User: The target is UPF0235 protein H0T89_05720, from bacteria.

Target sequence: MSASGRTCFKRGGDGAITVDILVQPRASRAQIGPLHDGRVKIAVTSPPVDGEANAAVIELVADALGVSKSAVQVVAGLSSRRKTLKISGITVTQLEELVT

Starting nanobody, numbered sequentially: QVQLVESGGGLVQAGGSLRLSCAASGIDFSNYAMAWYRQDPGKQRALVARIFRKGVVLYDDSVKGRFTISRDNAKNTVHLQMNSLKPEDTAVYYCNAYQIPSGLNYWGQGTQVTVSS

Co-folded model of the target and the binder:
Amino acid sequence: MSASGRTCFKRGGDGAITVDILVQPRASRAQIGPLHDGRVKIAVTSPPVDGEANAAVIELVADALGVSKSAVQVVAGLSSRRKTLKISGITVTQLEELVT
Amino acid sequence: QVQLVESGGGLVQAGGSLRLSCAASGIDFSNYAMAWYRQDPGKQRALVARIFRKGVVLYDDSVKGRFTISRDNAKNTVHLQMNSLKPEDTAVYYCNAYQIPSGLNYWGQGTQVTVSS
């Protein structure tokens, strides 16, 4: 655990993980991370239109992690920049290592 | 056999630039997330920058705007352009390759970067 007390990664009973994110729409380039204040920052180039922002986040994360788009779901914060993703096919340890 | 070979380190004055390179062999390069880590004496390695499979990037806050990570999948190389170097950037820099979802994880031998004031 970091000195900041990060708790944004959780293992579910089904082997999927959840991760708390902060979305930055209209970014000049796509970015994932770093972890800051308990959320993984995710920058997307799309406008801040609800469905487009969620779809852009799903595609960016799936492509970066090498998992299918169906393995990535927005499970909280559908109309908020503060969202929670559910991800299958990767462990908490792996995701934490990749973004911290 | 997997090899990651770093080059481009050295001694540079503050405000200067260096370009680190990492040549990878023995891996299916395009399927790896590539990264640069740094290590200070007595400390664990810390992530400096990562470039994911499709070119999505991550930078530590301390290097944003100064460092640029890039990859060339045709040449199996990853680079770190280090501009506006500060004495605090002095460290051994390591190339890292991480395969998702397998978790295979490979490291280079490191290259010293020393920034004098």

Reply: All structures and effects here come from computational prediction, and none is confirmed by experiment.

User: What do F52Y and P101A do to the binder?

Reply: F52 in CDR2 rests against target I32, A64 and L98, while the backbone of P101 in CDR3 hydrogen-bonds to target Q94. The pair is expected to reduce affinity sharply. No reliable binding pose emerges. Tyrosine may push a hydroxyl into a nonpolar patch, and alanine may loosen the loop.

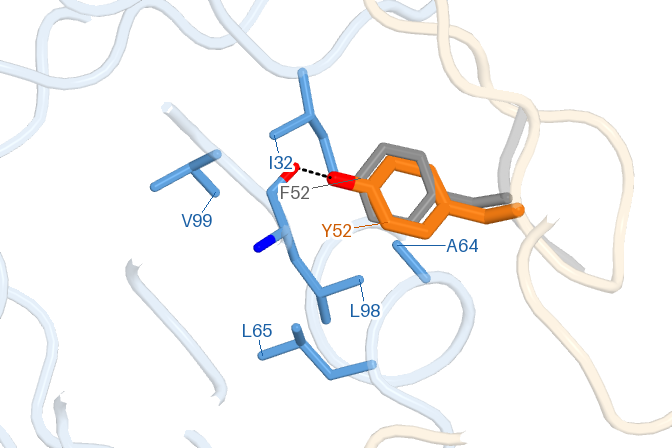
F52Y is shown near target I32, A64 and L98, with the old side chain gray, the new one orange and the target blue. These views use one predicted model apiece and draw its polar contacts as dashes; the discussion ignores those that don't recur across predictions.

User: What about M34T with I100Y?

Reply: M34 in CDR1 has no consistent target contact; I100 in CDR3 lies against target L65 and L98. The calculation strongly disfavors this candidate and cannot place it confidently. Tyrosine may be too bulky there, or threonine may disturb the nanobody's core.

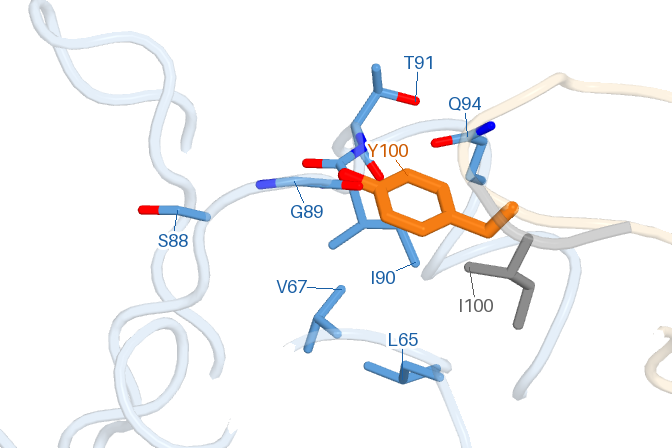
I100Y is overlaid on the earlier pose near target L65, I90 and Q94.

User: How does R53M with Y59M fare?

Reply: In CDR2, R53 touches target G66, and Y59 grazes target R29 and P34. These changes are expected to enhance affinity, and they enter the baseline. M53 brushes target A64, L65 and G66, M59 brushes P34, and binder V57 gains contact with target Q31. Such light contacts do not clearly explain the gain.

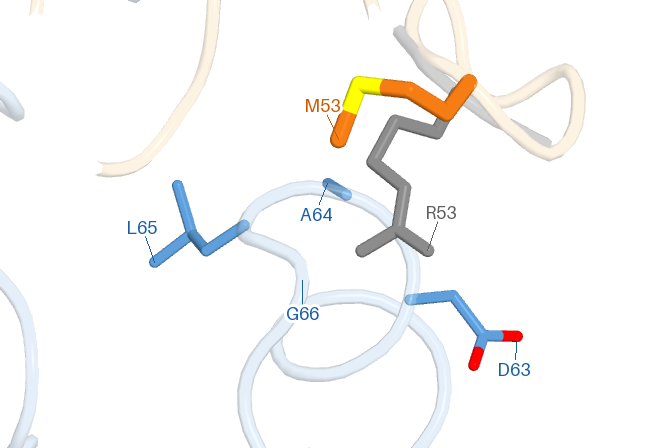
R53M is shown beside target D63 through G66.

User: Suppose M53R accompanies I100V.

Reply: M53 skims target A64 through G66, and I100 meets target L65 and L98. The result is computed to be unfavorable. R53 touches that stretch lightly, V100 keeps both leucines and adds target I90, and binder V56 loses target A64. Valine may fill the nonpolar site less well, but its effect is not isolated.

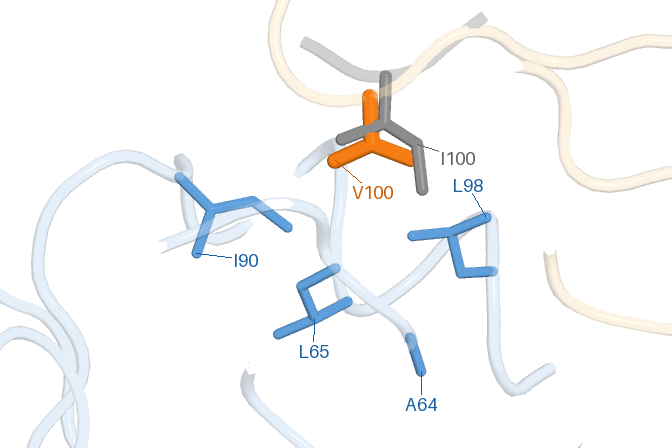
I100V is shown near target L65, I90 and L98.

User: And M53R with L58K?

Reply: Alongside the lightly engaged M53, this replaces CDR2's L58, which nestles against target I32, G33, P34 and V99. A large drop in affinity is expected, and the pose becomes uncertain. Lysine would put a charge among nonpolar groups, probably at a high cost in lost hydration.

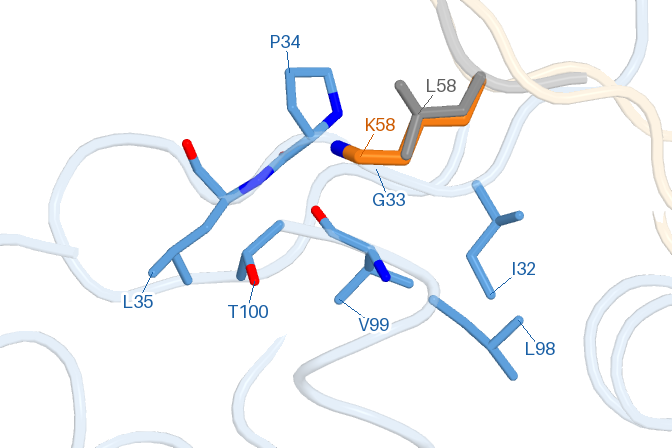
L58K is overlaid on the earlier pose near target I32, P34 and V99.

User: What if M53R is paired with G55D?

Reply: M53 has only its glancing contacts, and G55 in CDR2 just reaches target R29. The calculation favors this candidate, making it the baseline, with M59 retained. R53 again meets target G66, and D55 forms a salt bridge with target R29, though binder V57 loses target Q31. The charge pairing plausibly helps, and arginine at 53 seems an unlikely sole cause of the previous two losses.

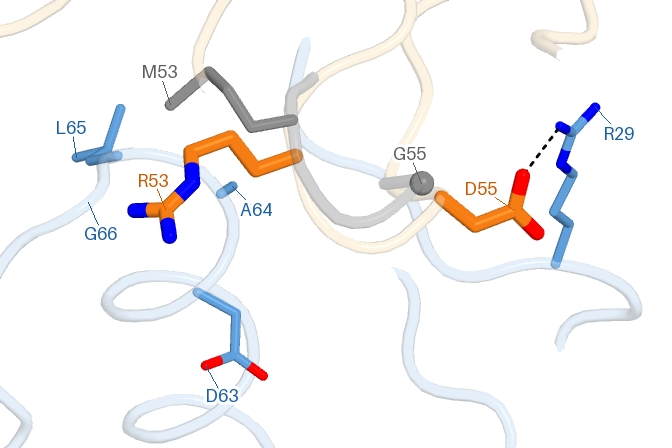
M53R and G55D are shown with target R29 and D63 through G66.

User: What happens with Q99K and G103N?

Reply: Both lie in CDR3, where Q99 makes no lasting target contact and G103 grazes target Q94. Together they are computed to be favorable and join the baseline. K99 stays off the target, and N103 still only grazes Q94. However, binder I100 gains target I90 and Q94, while binder Y98 loses its packing against target E97 but keeps the hydrogen bond. The benefit may come indirectly, through loop shape.

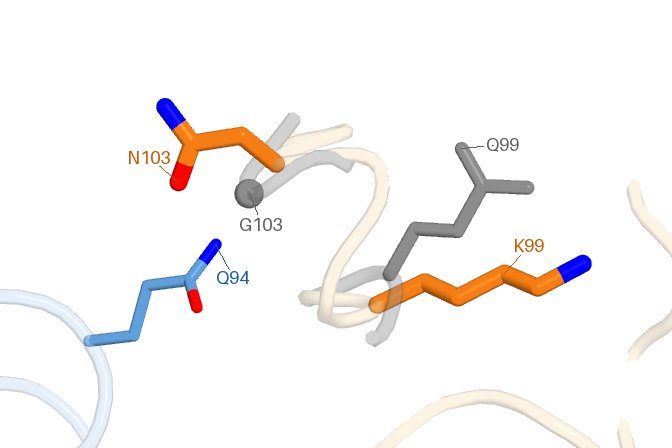
Q99K and G103N are shown with target Q94.

User: How about F52G and R53Y?

Reply: F52 covers target I32, A64 and L98, and R53 now touches target A64 and G66. This pair is heavily disfavored by the calculation, with no dependable pose. Glycine removes the whole ring, probably leaving the nonpolar patch uncovered; tyrosine's share is unknown.

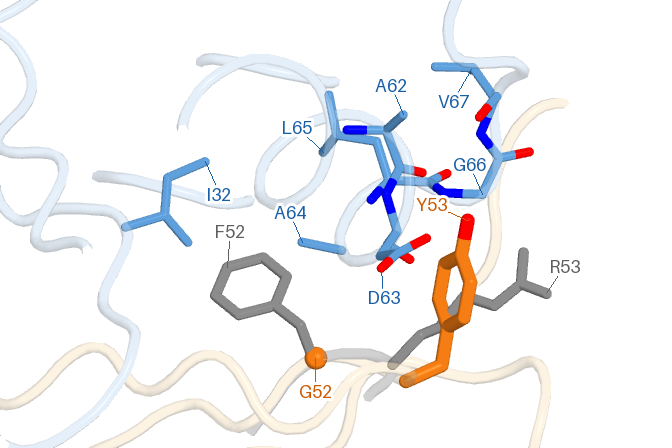
F52G and R53Y are overlaid on the earlier pose near target I32, A64 and G66.

User: What do F52I and L58W give?

Reply: F52 and L58 both contact target I32, with L58 extending to target G33, P34 and V99. Affinity is expected to fall steeply. The model settles on no arrangement. Both replacements are hydrophobic, so shape probably matters: isoleucine lacks the flat ring, and tryptophan may crowd leucine's space.

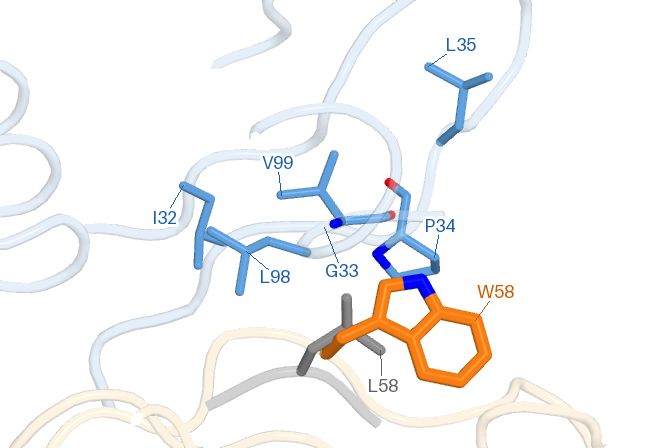
L58W is overlaid on the earlier pose near target I32, P34 and V99.

User: And D55Y with V57G?

Reply: In this baseline, D55 only brushes target A30, without the earlier salt bridge. V57 touches target R29 and makes backbone hydrogen bonds with target A30 and I32. The changes are computed to be very unfavorable. Y55 lies against target A30, L60 and D63, but G57 hardly reaches I32. Binder L58 also loses target I32, and binder Y98 its hydrogen bond to target E97. Flexible glycine probably undermines the strand-like backbone pairing.

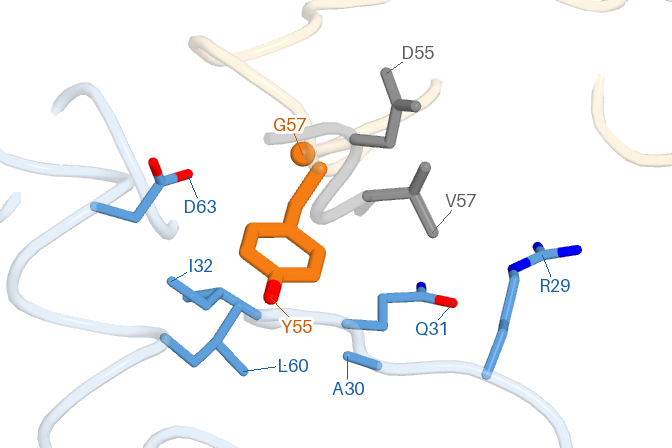
D55Y and V57G are shown with target R29 through I32, L60 and D63.

User: What about L58E and Y98H?

Reply: L58 occupies the nonpolar site around target I32 and V99. Y98, in CDR3, hydrogen-bonds to target E97 and rests on target L98. The calculation weighs heavily against the pair, and no trustworthy pose results. Glutamate, like lysine, probably brings charge where it is poorly tolerated, and the shorter histidine may miss E97.

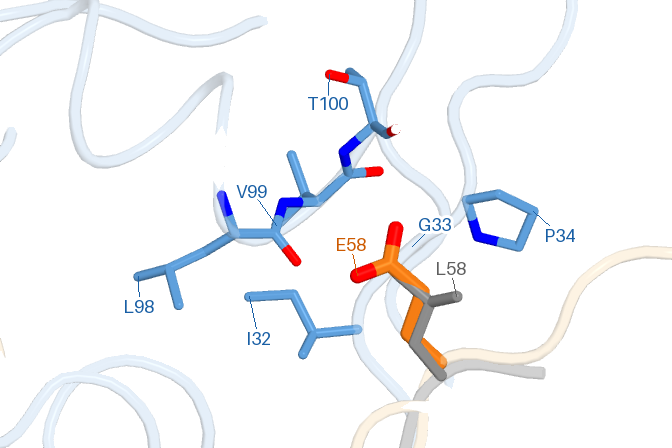
L58E is overlaid on the earlier pose near target I32, P34 and V99.

User: How do R50Y and F52S compare with the baseline?

Reply: R50 in CDR2 hydrogen-bonds to the backbone of target E97 and L98, and both it and F52 lean on L98. These changes are expected to reduce affinity greatly. The binder's placement is unresolved. Tyrosine cannot reproduce arginine's multiple hydrogen-bond donors, and serine offers little nonpolar surface, so two neighboring anchors probably suffer.

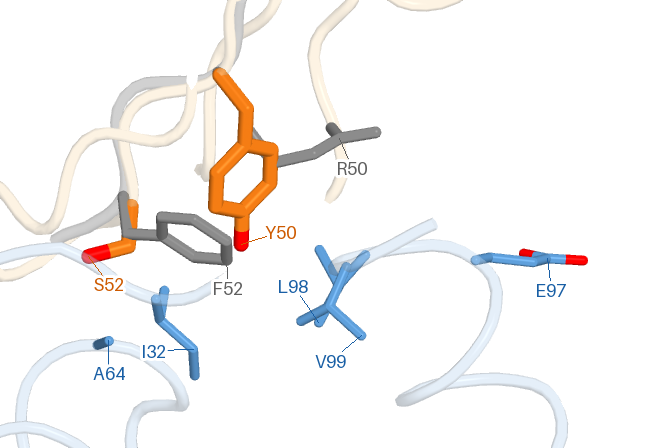
R50Y and F52S are overlaid on the earlier pose near target I32, A64, E97 and L98.

User: What if F52I comes with I100T?

Reply: F52 shares target L98 with I100, which also contacts target L65, I90 and Q94. This candidate is computed to be highly unfavorable and lacks a credible pose. Threonine keeps the branching but adds polarity at a largely hydrophobic site. F52I has now appeared in two large losses, though never alone.

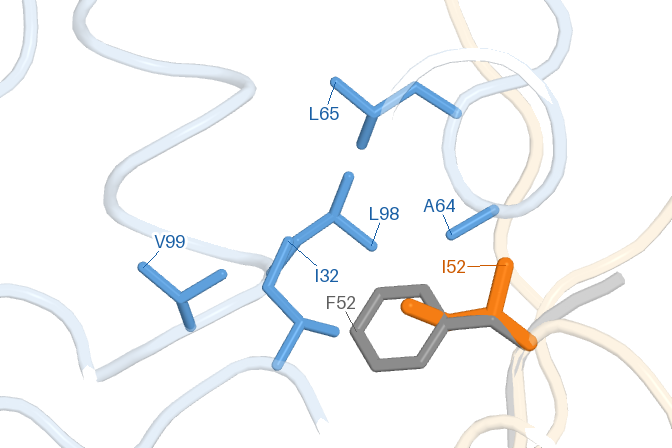
F52I is overlaid on the earlier pose near target I32, A64 and L98.

User: And F52D with Y98I?

Reply: Both original rings touch target L98, and Y98 also bonds to target E97. A major loss of affinity is expected. The binder adopts a different pose, with D52 merely grazing target Q94 and I98 making no stable contact. A charge at the nonpolar patch and the missing hydroxyl plausibly disrupt the original fit.

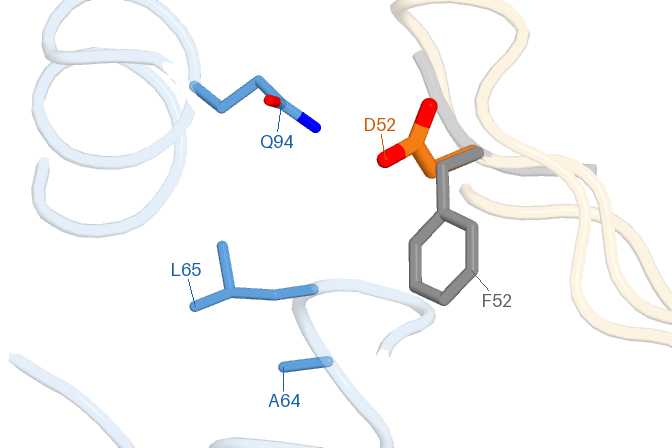
F52D is shown near target A64, L65 and Q94, with the old binder overlaid on the new pose.

User: What do V57T and Y98L do?

Reply: V57 pairs with the backbone of target A30 and I32 and touches target R29; Y98 engages target E97 and L98. The calculation strongly disfavors them. T57 keeps only the I32 bond, and L98 of the binder touches both of tyrosine's partners without hydrogen bonding. Binder N105 gains a bond to target E97, but binder R53 and V56 lose target A64. That new bond apparently cannot offset the losses.

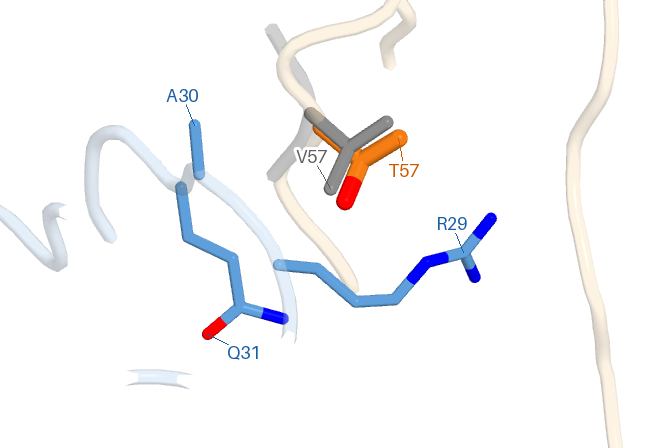
V57T is shown beside target R29, A30 and Q31.

User: How about K54R and V57L?

Reply: K54 in CDR2 lies against target D63, and V57 supplies the backbone pairing. The combination is computed to be severely unfavorable, leaving the pose in doubt. Arginine preserves the charge, while leucine lacks the beta-branching that suits strands. Since threonine also appears in a loss, valine's size and nonpolar character may matter too.

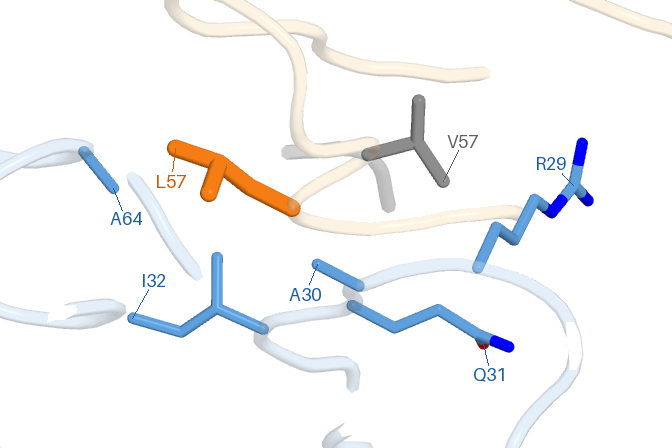
V57L is overlaid on the earlier pose near target R29 through I32.

User: What about R53S and V56P?

Reply: R53 meets target A64 and G66, while V56 in CDR2 sits among target A30, Q31, I32, L60 and A64. Much weaker affinity is expected, and no convincing pose appears. Proline may distort the backbone just before the paired V57, although serine could contribute.

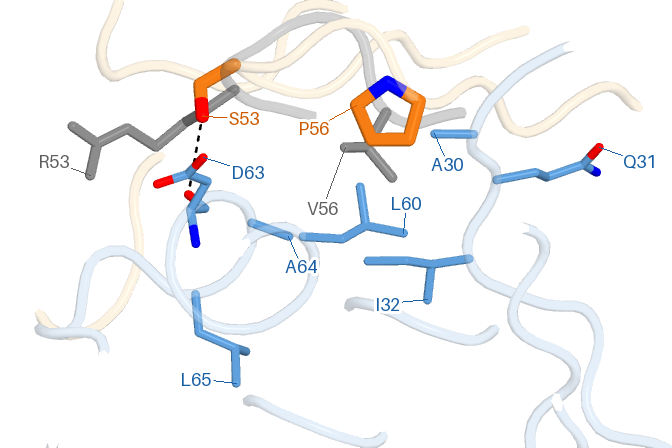
R53S and V56P are shown near target A30, I32, L60 and A64.

User: And R53K with Y98G?

Reply: R53 touches target A64 and G66, and Y98 holds target E97 and L98. The calculation disfavors this candidate by a wide margin. The pose shifts: K53 just brushes target D63, G98 has no persistent contact, binder V56 loses target A64, and binder I100 loses target I90. Removing the tyrosine side chain seems the likelier cause, since lysine retains the charge.

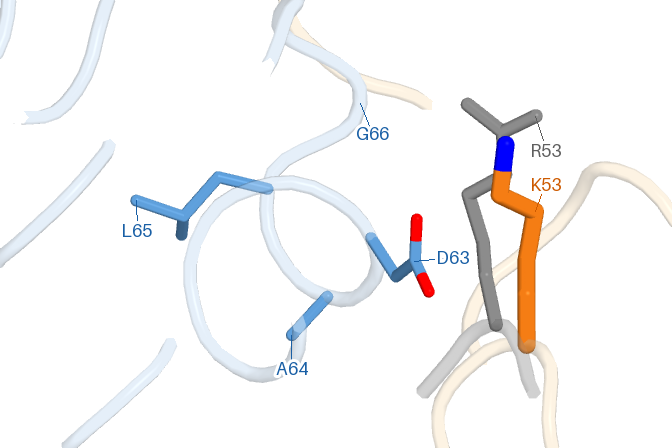
R53K is shown beside target D63 through G66.

User: Which design comes out best overall?

Reply: The baseline carrying G55D, Y59M, Q99K and G103N is computed to be far more favorable than the start, with a confidently predicted interface.

Final sequence: QVQLVESGGGLVQAGGSLRLSCAASGIDFSNYAMAWYRQDPGKQRALVARIFRKDVVLMDDSVKGRFTISRDNAKNTVHLQMNSLKPEDTAVYYCNAYKIPSNLNYWGQGTQVTVSS

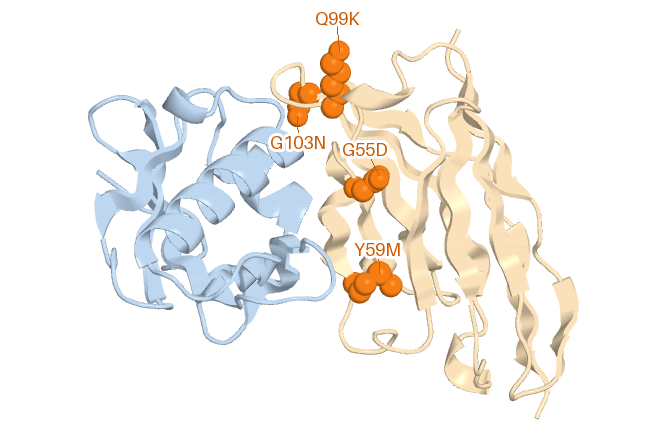
The final complex shows the target in pale blue, the binder in pale orange and side chains that differ from the start as orange spheres.

User: What does this target want from a binder?

Reply: The predictions favor closely fitting nonpolar side chains: binder F52 over target I32, A64 and L98, V56 near target A30 and L60, L58 against target P34 and V99, and I100 against target L65 and I90. Hydrogen bonds complete the fit, from binder R50 to the backbone of target E97 and L98, from Y98 to target E97, and from the backbones of V57 to target A30 and I32 and of P101 to target Q94.

The predicted gains come at the periphery, at binder positions 53, 55, 59, 99 and 103, with the anchors intact. Because changes come in pairs, individual roles remain inferences. Still, the predictions argue against charge or extra bulk at 58, replacing the rings at 52 and 98, changing the size or polarity of 100, and disturbing the backbone around 56 and 57.